Researcher: The target is the nicotinamide-nucleotide amidohydrolase PncC from Corynebacterium.

Target sequence: MPNSVPEDLAAKETAAAISALALEHGFTVATAESLTGGQIATTLAAAEDSSEWFAGSVVSYQTRIKYDVLGVPEGQPVITESAVSTMAEGVAKLMSADATLAVSGCGGPGEQEGQPPGTTWIAARVRGTIRTELHHFPGGPEEILAQTRQRSLELLQALMQATASPDHTTPTAKERP

Starting minibinder: SDEEIKELVARFSEVFKELKEKYGVVFTVKFFKNMIEQGYISPDQPDPEAFMAAIEELIKSRR

Predicted structure:
Amino acid sequence: MPNSVPEDLAAKETAAAISALALEHGFTVATAESLTGGQIATTLAAAEDSSEWFAGSVVSYQTRIKYDVLGVPEGQPVITESAVSTMAEGVAKLMSADATLAVSGCGGPGEQEGQPPGTTWIAARVRGTIRTELHHFPGGPEEILAQTRQRSLELLQALMQATASPDHTTPTAKERP
Amino acid sequence: SDEEIKELVARFSEVFKELKEKYGVVFTVKFFKNMIEQGYISPDQPDPEAFMAAIEELIKSRR
Repeated sequence: MPNSVPEDLAAKETAAAISALALEHGFTVATAESLTGGQIATTLAAAEDSSEWFAGSVVSYQTRIKYDVLGVPEGQPVITESAVSTMAEGVAKLMSADATLAVSGCGGPGEQEGQPPGTTWIAARVRGTIRTELHHFPGGPEEILAQTRQRSLELLQALMQATASPDHTTPTAKERP
Repeated sequence: SDEEIKELVARFSEVFKELKEKYGVVFTVKFFKNMIEQGYISPDQPDPEAFMAAIEELIKSRR
């Protein structure tokens, strides 16, 4: 039994946390995936009550989909911060979602756009705020996909949490923050 | 109603299949409910082909 890619209790727990946030605060969630091929969407769709918050996904494994559907400028490299940010914004517009994530990276075995396997950009976009990360995940293709899935879910959950609970959203007269 | 939603889903199923094959787009029941609530899909006069055309126009207008 391989120890590196079980279905994972961690991914399911993170998806459950996303579900709780979406139900409590009214988020609609969508994803734009590349190298993970729909695995993130599958994890979110399997979460309890996902029919109340998960609007859908764009699986843009083909670069053409990133250009045509998600709005990455044609001909530009797709394993970049700019591309993954555009993908998160594009899927948000298409799905009318206010909490989205996007992933774009090189799953191997060869390089892509001069990037070695494991090079992965992740974006989360929640209600106008975007955060991006660059990772160099180790291992073979299955390990790269699993790490990408887990980290993207964690980033989305964290940004949803931060956005749902902003510091001092109501002015408190003369209180020390 | 459940039966009306079921019939609407059936009438849109070929459009959803084509959107997935052509553009990689997968919509869920949540998206479908939102479009009805926002008035973009009329349960009384559903028009899957007009919906497909609107989605394609939205996709093309990104560039």

Modeller: All structures and outcomes here are computed predictions, not measurements.

Researcher: The first variant makes V25I, V26I and K33G in the binder. V25 rests against the target's L94, V26 pairs backbone to backbone with S57, and K33 grazes E52. What happens?

Modeller: Predicted binding is far weaker, with no reliable placement on the target, so the starting design remains the template. Glycine may loosen the binder's second helix, but the three mutations can't be judged separately.

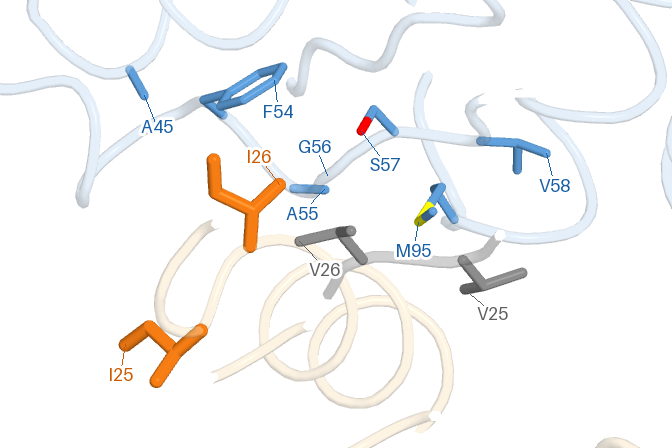
V25I and V26I overlaid on the template's pose near target S57, V58 and M95, with old side chains gray, new ones orange and target residues blue. Only one of the repeated predictions is pictured each time, with dashes for its possible hydrogen bonds; the text counts only contacts that most of the models share.

Researcher: What about V25I with T28I and F31L? The binder's loop residue T28 hydrogen-bonds to the backbone of the target's F54 and A55, while F31 lies against A55 and M95.

Modeller: This is expected to be a much weaker binder, and its position is uncertain. Isoleucine lacks threonine's hydroxyl and is bulkier, so it may crowd the target's backbone. Losing the ring at 31 could also contribute.

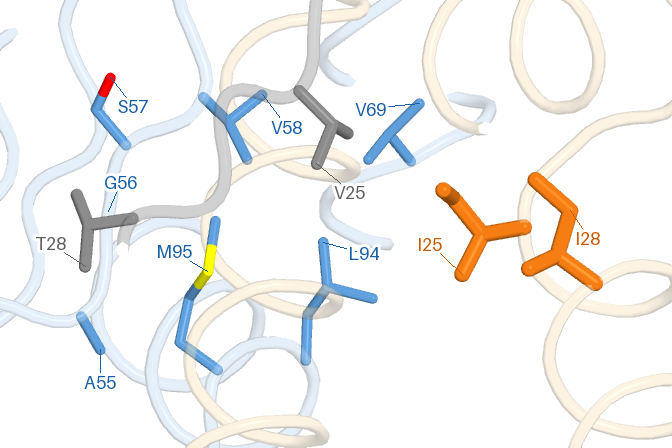
T28I and V25I superimposed on the template's pose, beside target A55, G56, S57 and L94.

Researcher: And K22I with R63S? K22 only brushes the target's R64 and I65, and the terminal R63 brushes Y67 and E74.

Modeller: The variant underperforms badly in silico and has no dependable binding geometry. Both mutations remove a positive charge, but such light contacts don't explain so large a drop.

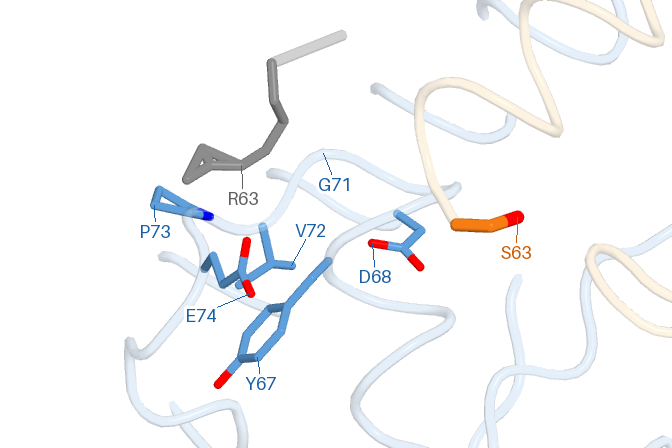
R63S placed on the template's pose, near target Y67, D68 and E74.

Researcher: Next come F31W and R62Y. F31 contacts the target's A55 and M95. R62, in the binder's third helix, hydrogen-bonds to the backbone of G90 and leans on G90 and K93.

Modeller: Predicted binding is about the same, and the template stays. W31 keeps both contacts, while Y62 lies against V69, L70 and G71 instead. Position 31 seems to have room for a larger ring, and tyrosine's new packing may offset the lost hydrogen bond.

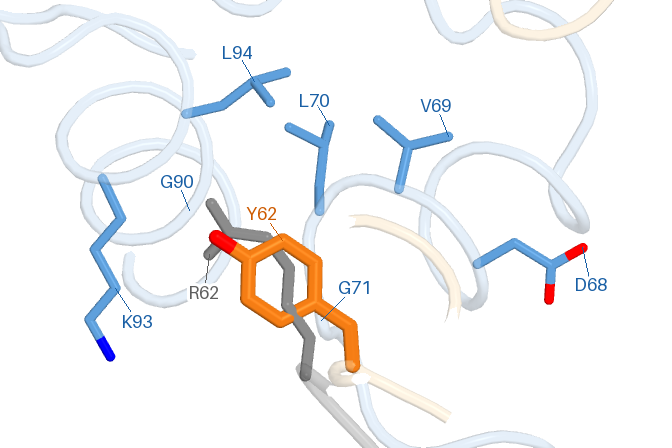
R62Y beside target V69, L70, G71 and G90.

Researcher: How do K22R and I59T fare? K22 skims the target's R64 and I65, and I59, in the third helix, sits against V69.

Modeller: They are predicted to destabilize the complex greatly, leaving no trustworthy pose. K22R preserves the charge, so I suspect I59T more: it puts a smaller, polar side chain against a hydrophobic valine.

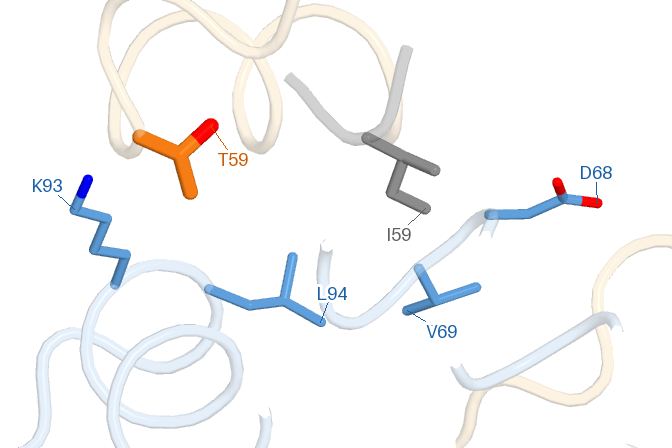
I59T overlaid on the template's pose, facing target V69 and L94.

Researcher: Then Y23I with K30N? Y23 ends the first helix and touches the target's V69. K30 lies along E52, W53, F54 and A55, hydrogen-bonding to the E52 backbone.

Modeller: Predicted binding is much weaker, and the binder can't be placed with confidence. Asparagine probably can't span the surface that lysine's long chain covers, and isoleucine lacks tyrosine's broad ring. Either loss could matter.

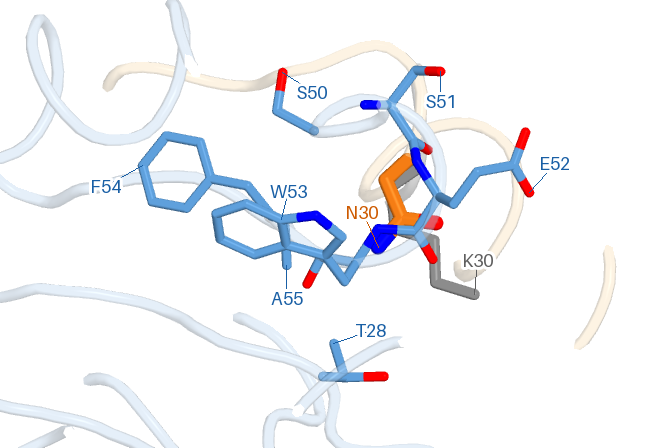
K30N with target residues including E52, W53, F54 and A55.

Researcher: What of V15A, V26I and M52V? The binder's V15 and M52 make no lasting target contact, and V26 pairs with the backbone of the target's S57.

Modeller: This variant outperforms in silico and becomes the template. I26 keeps the pairing, while A15 and V52 still make no steady contact, so their contacts don't explain the gain. The binder's own packing may have shifted. Evidently V26I is compatible with this interface, despite appearing in the first variant.

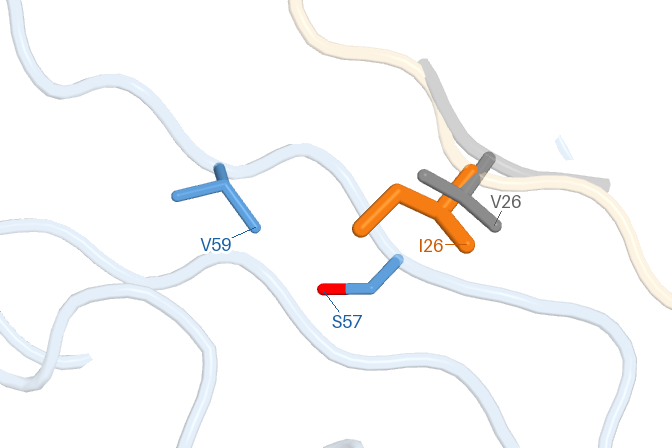
V26I next to target S57 and V59.

Researcher: On that template, what about K33V, Q38A and I59R? K33 now forms a salt bridge with the target's E52, Q38 hydrogen-bonds to S96, and I59 meets V69.

Modeller: It is expected to be a far weaker binder, with no settled pose, so the template stands. Two polar interactions lose their side chains, and a charge replaces a hydrophobic group facing V69. Any of these could be responsible.

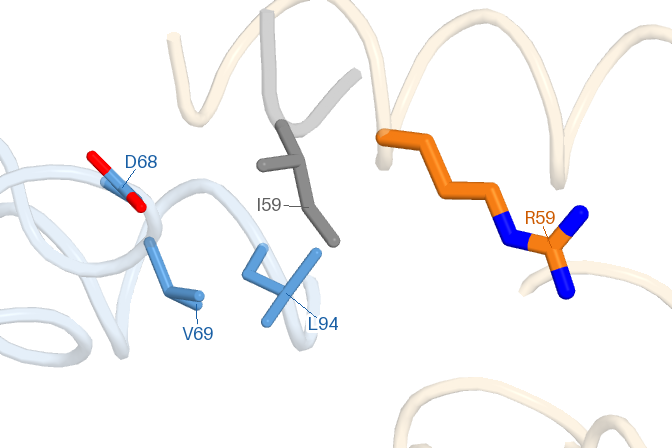
I59R superimposed on the template's pose, near target D68, V69 and L94.

Researcher: And T28G alone? The binder's threonine touches the target's F54 and A55 and hydrogen-bonds to their backbone, and its own main chain pairs with A55.

Modeller: It is predicted to stabilize the complex and is carried forward. G28 retains only the main-chain bond to A55. The binder's V29 gains contact with S51, while K30 loses contact with the target's T28 and A55, and Q38 loses its bond to S96. Glycine's small size and backbone freedom may let the loop settle more comfortably, outweighing those losses.

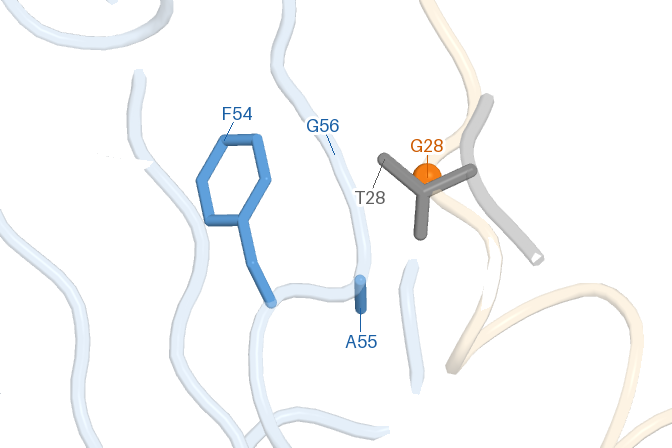
T28G alongside target F54, A55 and G56.

Researcher: What does F31Y do? That phenylalanine still sits on the target's A55 and M95.

Modeller: Predicted binding is essentially unchanged, so the template keeps phenylalanine. Y31 touches the same residues, and the binder's K30 gains a backbone hydrogen bond with F54. The ring appears to do the work, with no evident benefit from the hydroxyl.

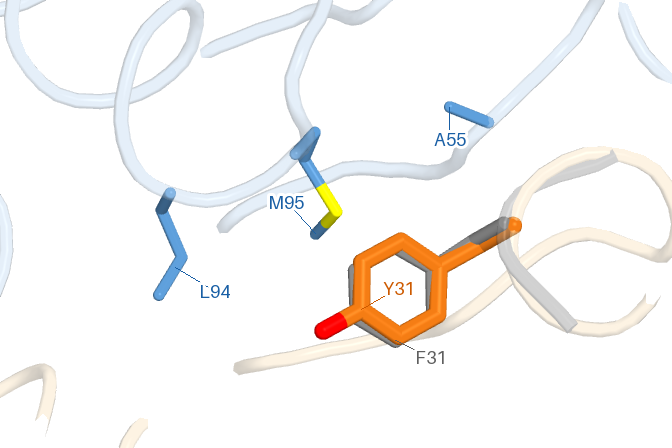
F31Y against target A55, L94 and M95.

Researcher: How about N34I with R62N? N34, in the second helix, has no stable target contact. R62 touches the target's G90 and hydrogen-bonds to its backbone.

Modeller: This is expected to be a stronger binder, and it becomes the template. I34 rests on S96, while N62 still touches G90 and bonds to the backbones of both V69 and G90. Elsewhere, the binder's K30 and K33 gain hydrogen bonds to the backbones of F54 and S51, respectively, and L58 loses its packing against L94. A short amide may suit the exposed backbone near 62, and isoleucine adds contact surface, but neither mutation can take sole credit.

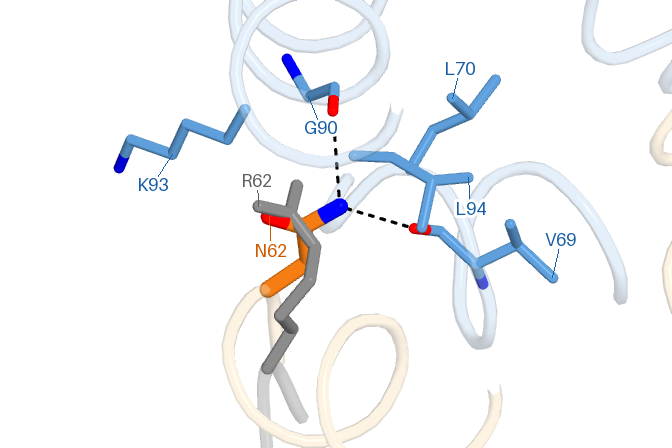
R62N among target V69, L70, G90 and K93.

Researcher: And I59V with N62L? I59 now contacts the target's V69 and L94, and N62 makes those backbone bonds to V69 and G90.

Modeller: Predicted binding is far weaker, with no credible pose, and the template is retained. Leucine's side chain can't hydrogen-bond, and valine may fall short of filling the hydrophobic patch. Since tyrosine at 62 was tolerated earlier without such a bond, shortening I59 may be a real part of the cost.

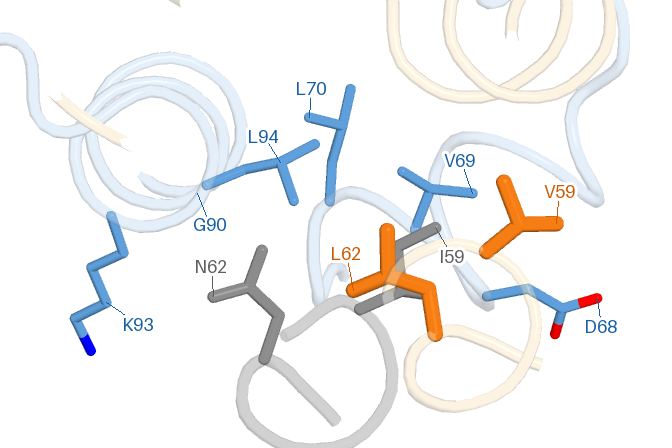
N62L and I59V overlaid on the template's pose, near target V69, G90 and L94.

Researcher: What about R11K, V25I and L58I? R11 has no steady target contact. V25 lightly touches the target's S57, V58, V69, L94 and M95, and L58 grazes L94.

Modeller: The variant performs about like the template in silico and isn't adopted. I25 and I58 both press against L94, and K11 remains without a lasting contact. The binder's F27 loses its packing on M95, which might cancel a gain.

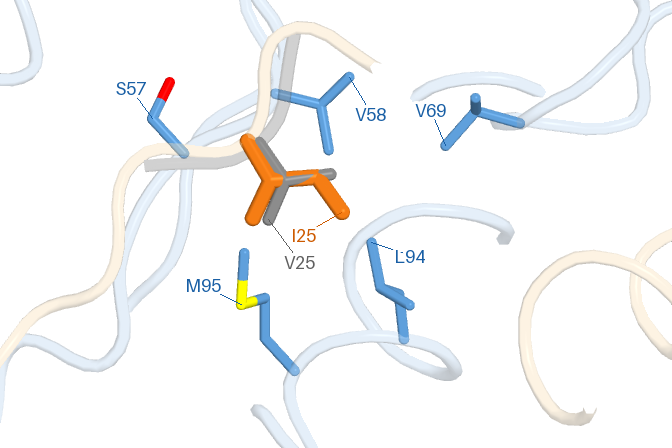
V25I surrounded by target S57, V58, V69, L94 and M95.

Researcher: And just V25I and L58I, replacing the same two residues that skim the target's L94?

Modeller: Predicted binding again stays level, so the template stays. Both isoleucines meet L94, this time without F27 losing its contact. That argues against the cancellation idea: extra packing on L94 seems simply to add little.

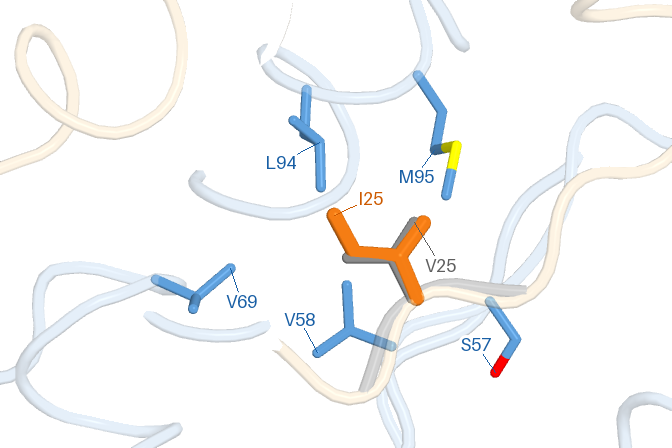
V25I near target V69, L94 and M95.

Researcher: What happens with E7A, G28A and D44N? The binder's E7 and D44 make no persistent target contact, and G28 pairs with the backbone of the target's A55.

Modeller: They are predicted to destabilize the complex severely, and the pose becomes unreliable. G28A is the likeliest cause, since even a methyl group could crowd or constrain this loop. However, the starting design accommodated threonine there, and the other mutations can't be excluded.

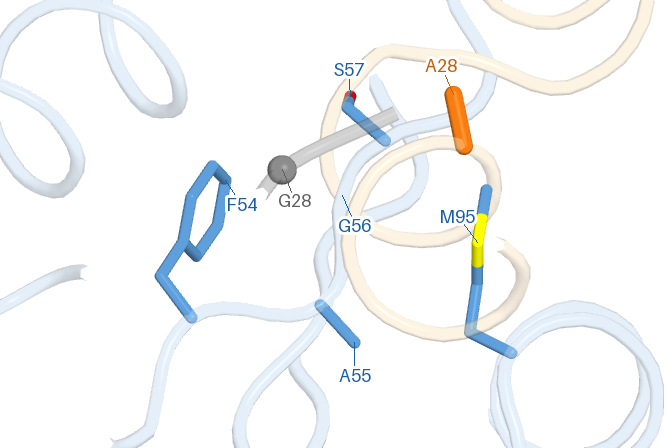
G28A placed on the template's pose, beside target F54, A55 and G56.

Researcher: And E7A with V25I? E7 has no regular target contact, and V25 brushes the patch around the target's L94.

Modeller: Predicted binding is about equal to the template's, and neither mutation is kept. I25 meets L94, while A7 makes no steady contact. Both seem tolerated, which points to G28A or D44N in the previous variant.

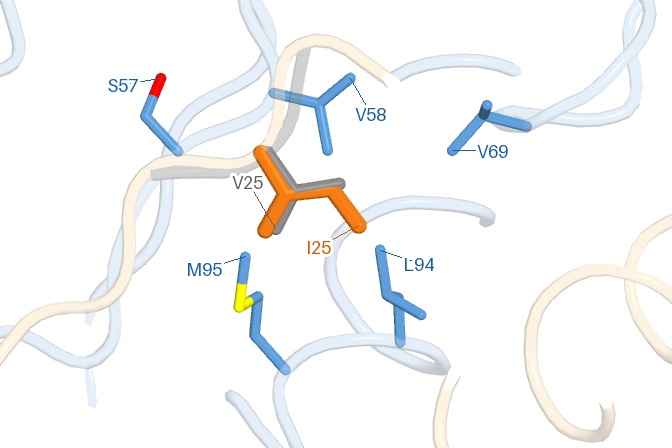
V25I facing target S57, V58 and L94.

Researcher: Which design comes out best overall?

Modeller: The template carrying V15A, V26I, T28G, N34I, M52V and R62N. It is expected to be a far stronger binder than the starting design, and its interface is predicted with confidence.

Final sequence: SDEEIKELVARFSEAFKELKEKYGVIFGVKFFKIMIEQGYISPDQPDPEAFVAAIEELIKSNR

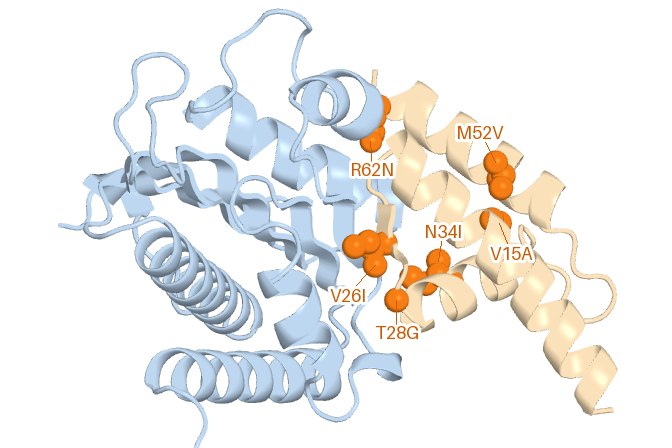
The whole final complex, with the target pale blue, the binder pale orange and the side chains changed from the start as orange spheres.

Researcher: So what does this target want from a binder?

Modeller: The predictions favor backbone pairing along the target's strand, with binder G24, I26 and G28 bonded to V59, S57 and A55. Glycine at 28 is the only mutation that improved the prediction on its own.

Around that pairing, they favor hydrophobic cover: binder Y23 on the target's V69, F27 on M95, an aromatic ring at 31 on A55 and M95, and I59 on V69 and L94. Larger rings at 31 and extra packing on L94 from positions 25 and 58 bring no clear gain.

At the edges, the best design lays its K30 along the target's E52 to F54, pairs K33 with E52, and rests V29 on S51 and I34 on S96. Its N62 bonds to the backbone of V69 and G90.

The predictions disfavor variants that replace I59 with something smaller, polar or charged, shorten the lysines at 30 or 33, or put alanine or isoleucine at 28. Changes at 22, 23 and 63 also appear only in much poorer variants. All of these came with other mutations, so the individual warnings remain inferences.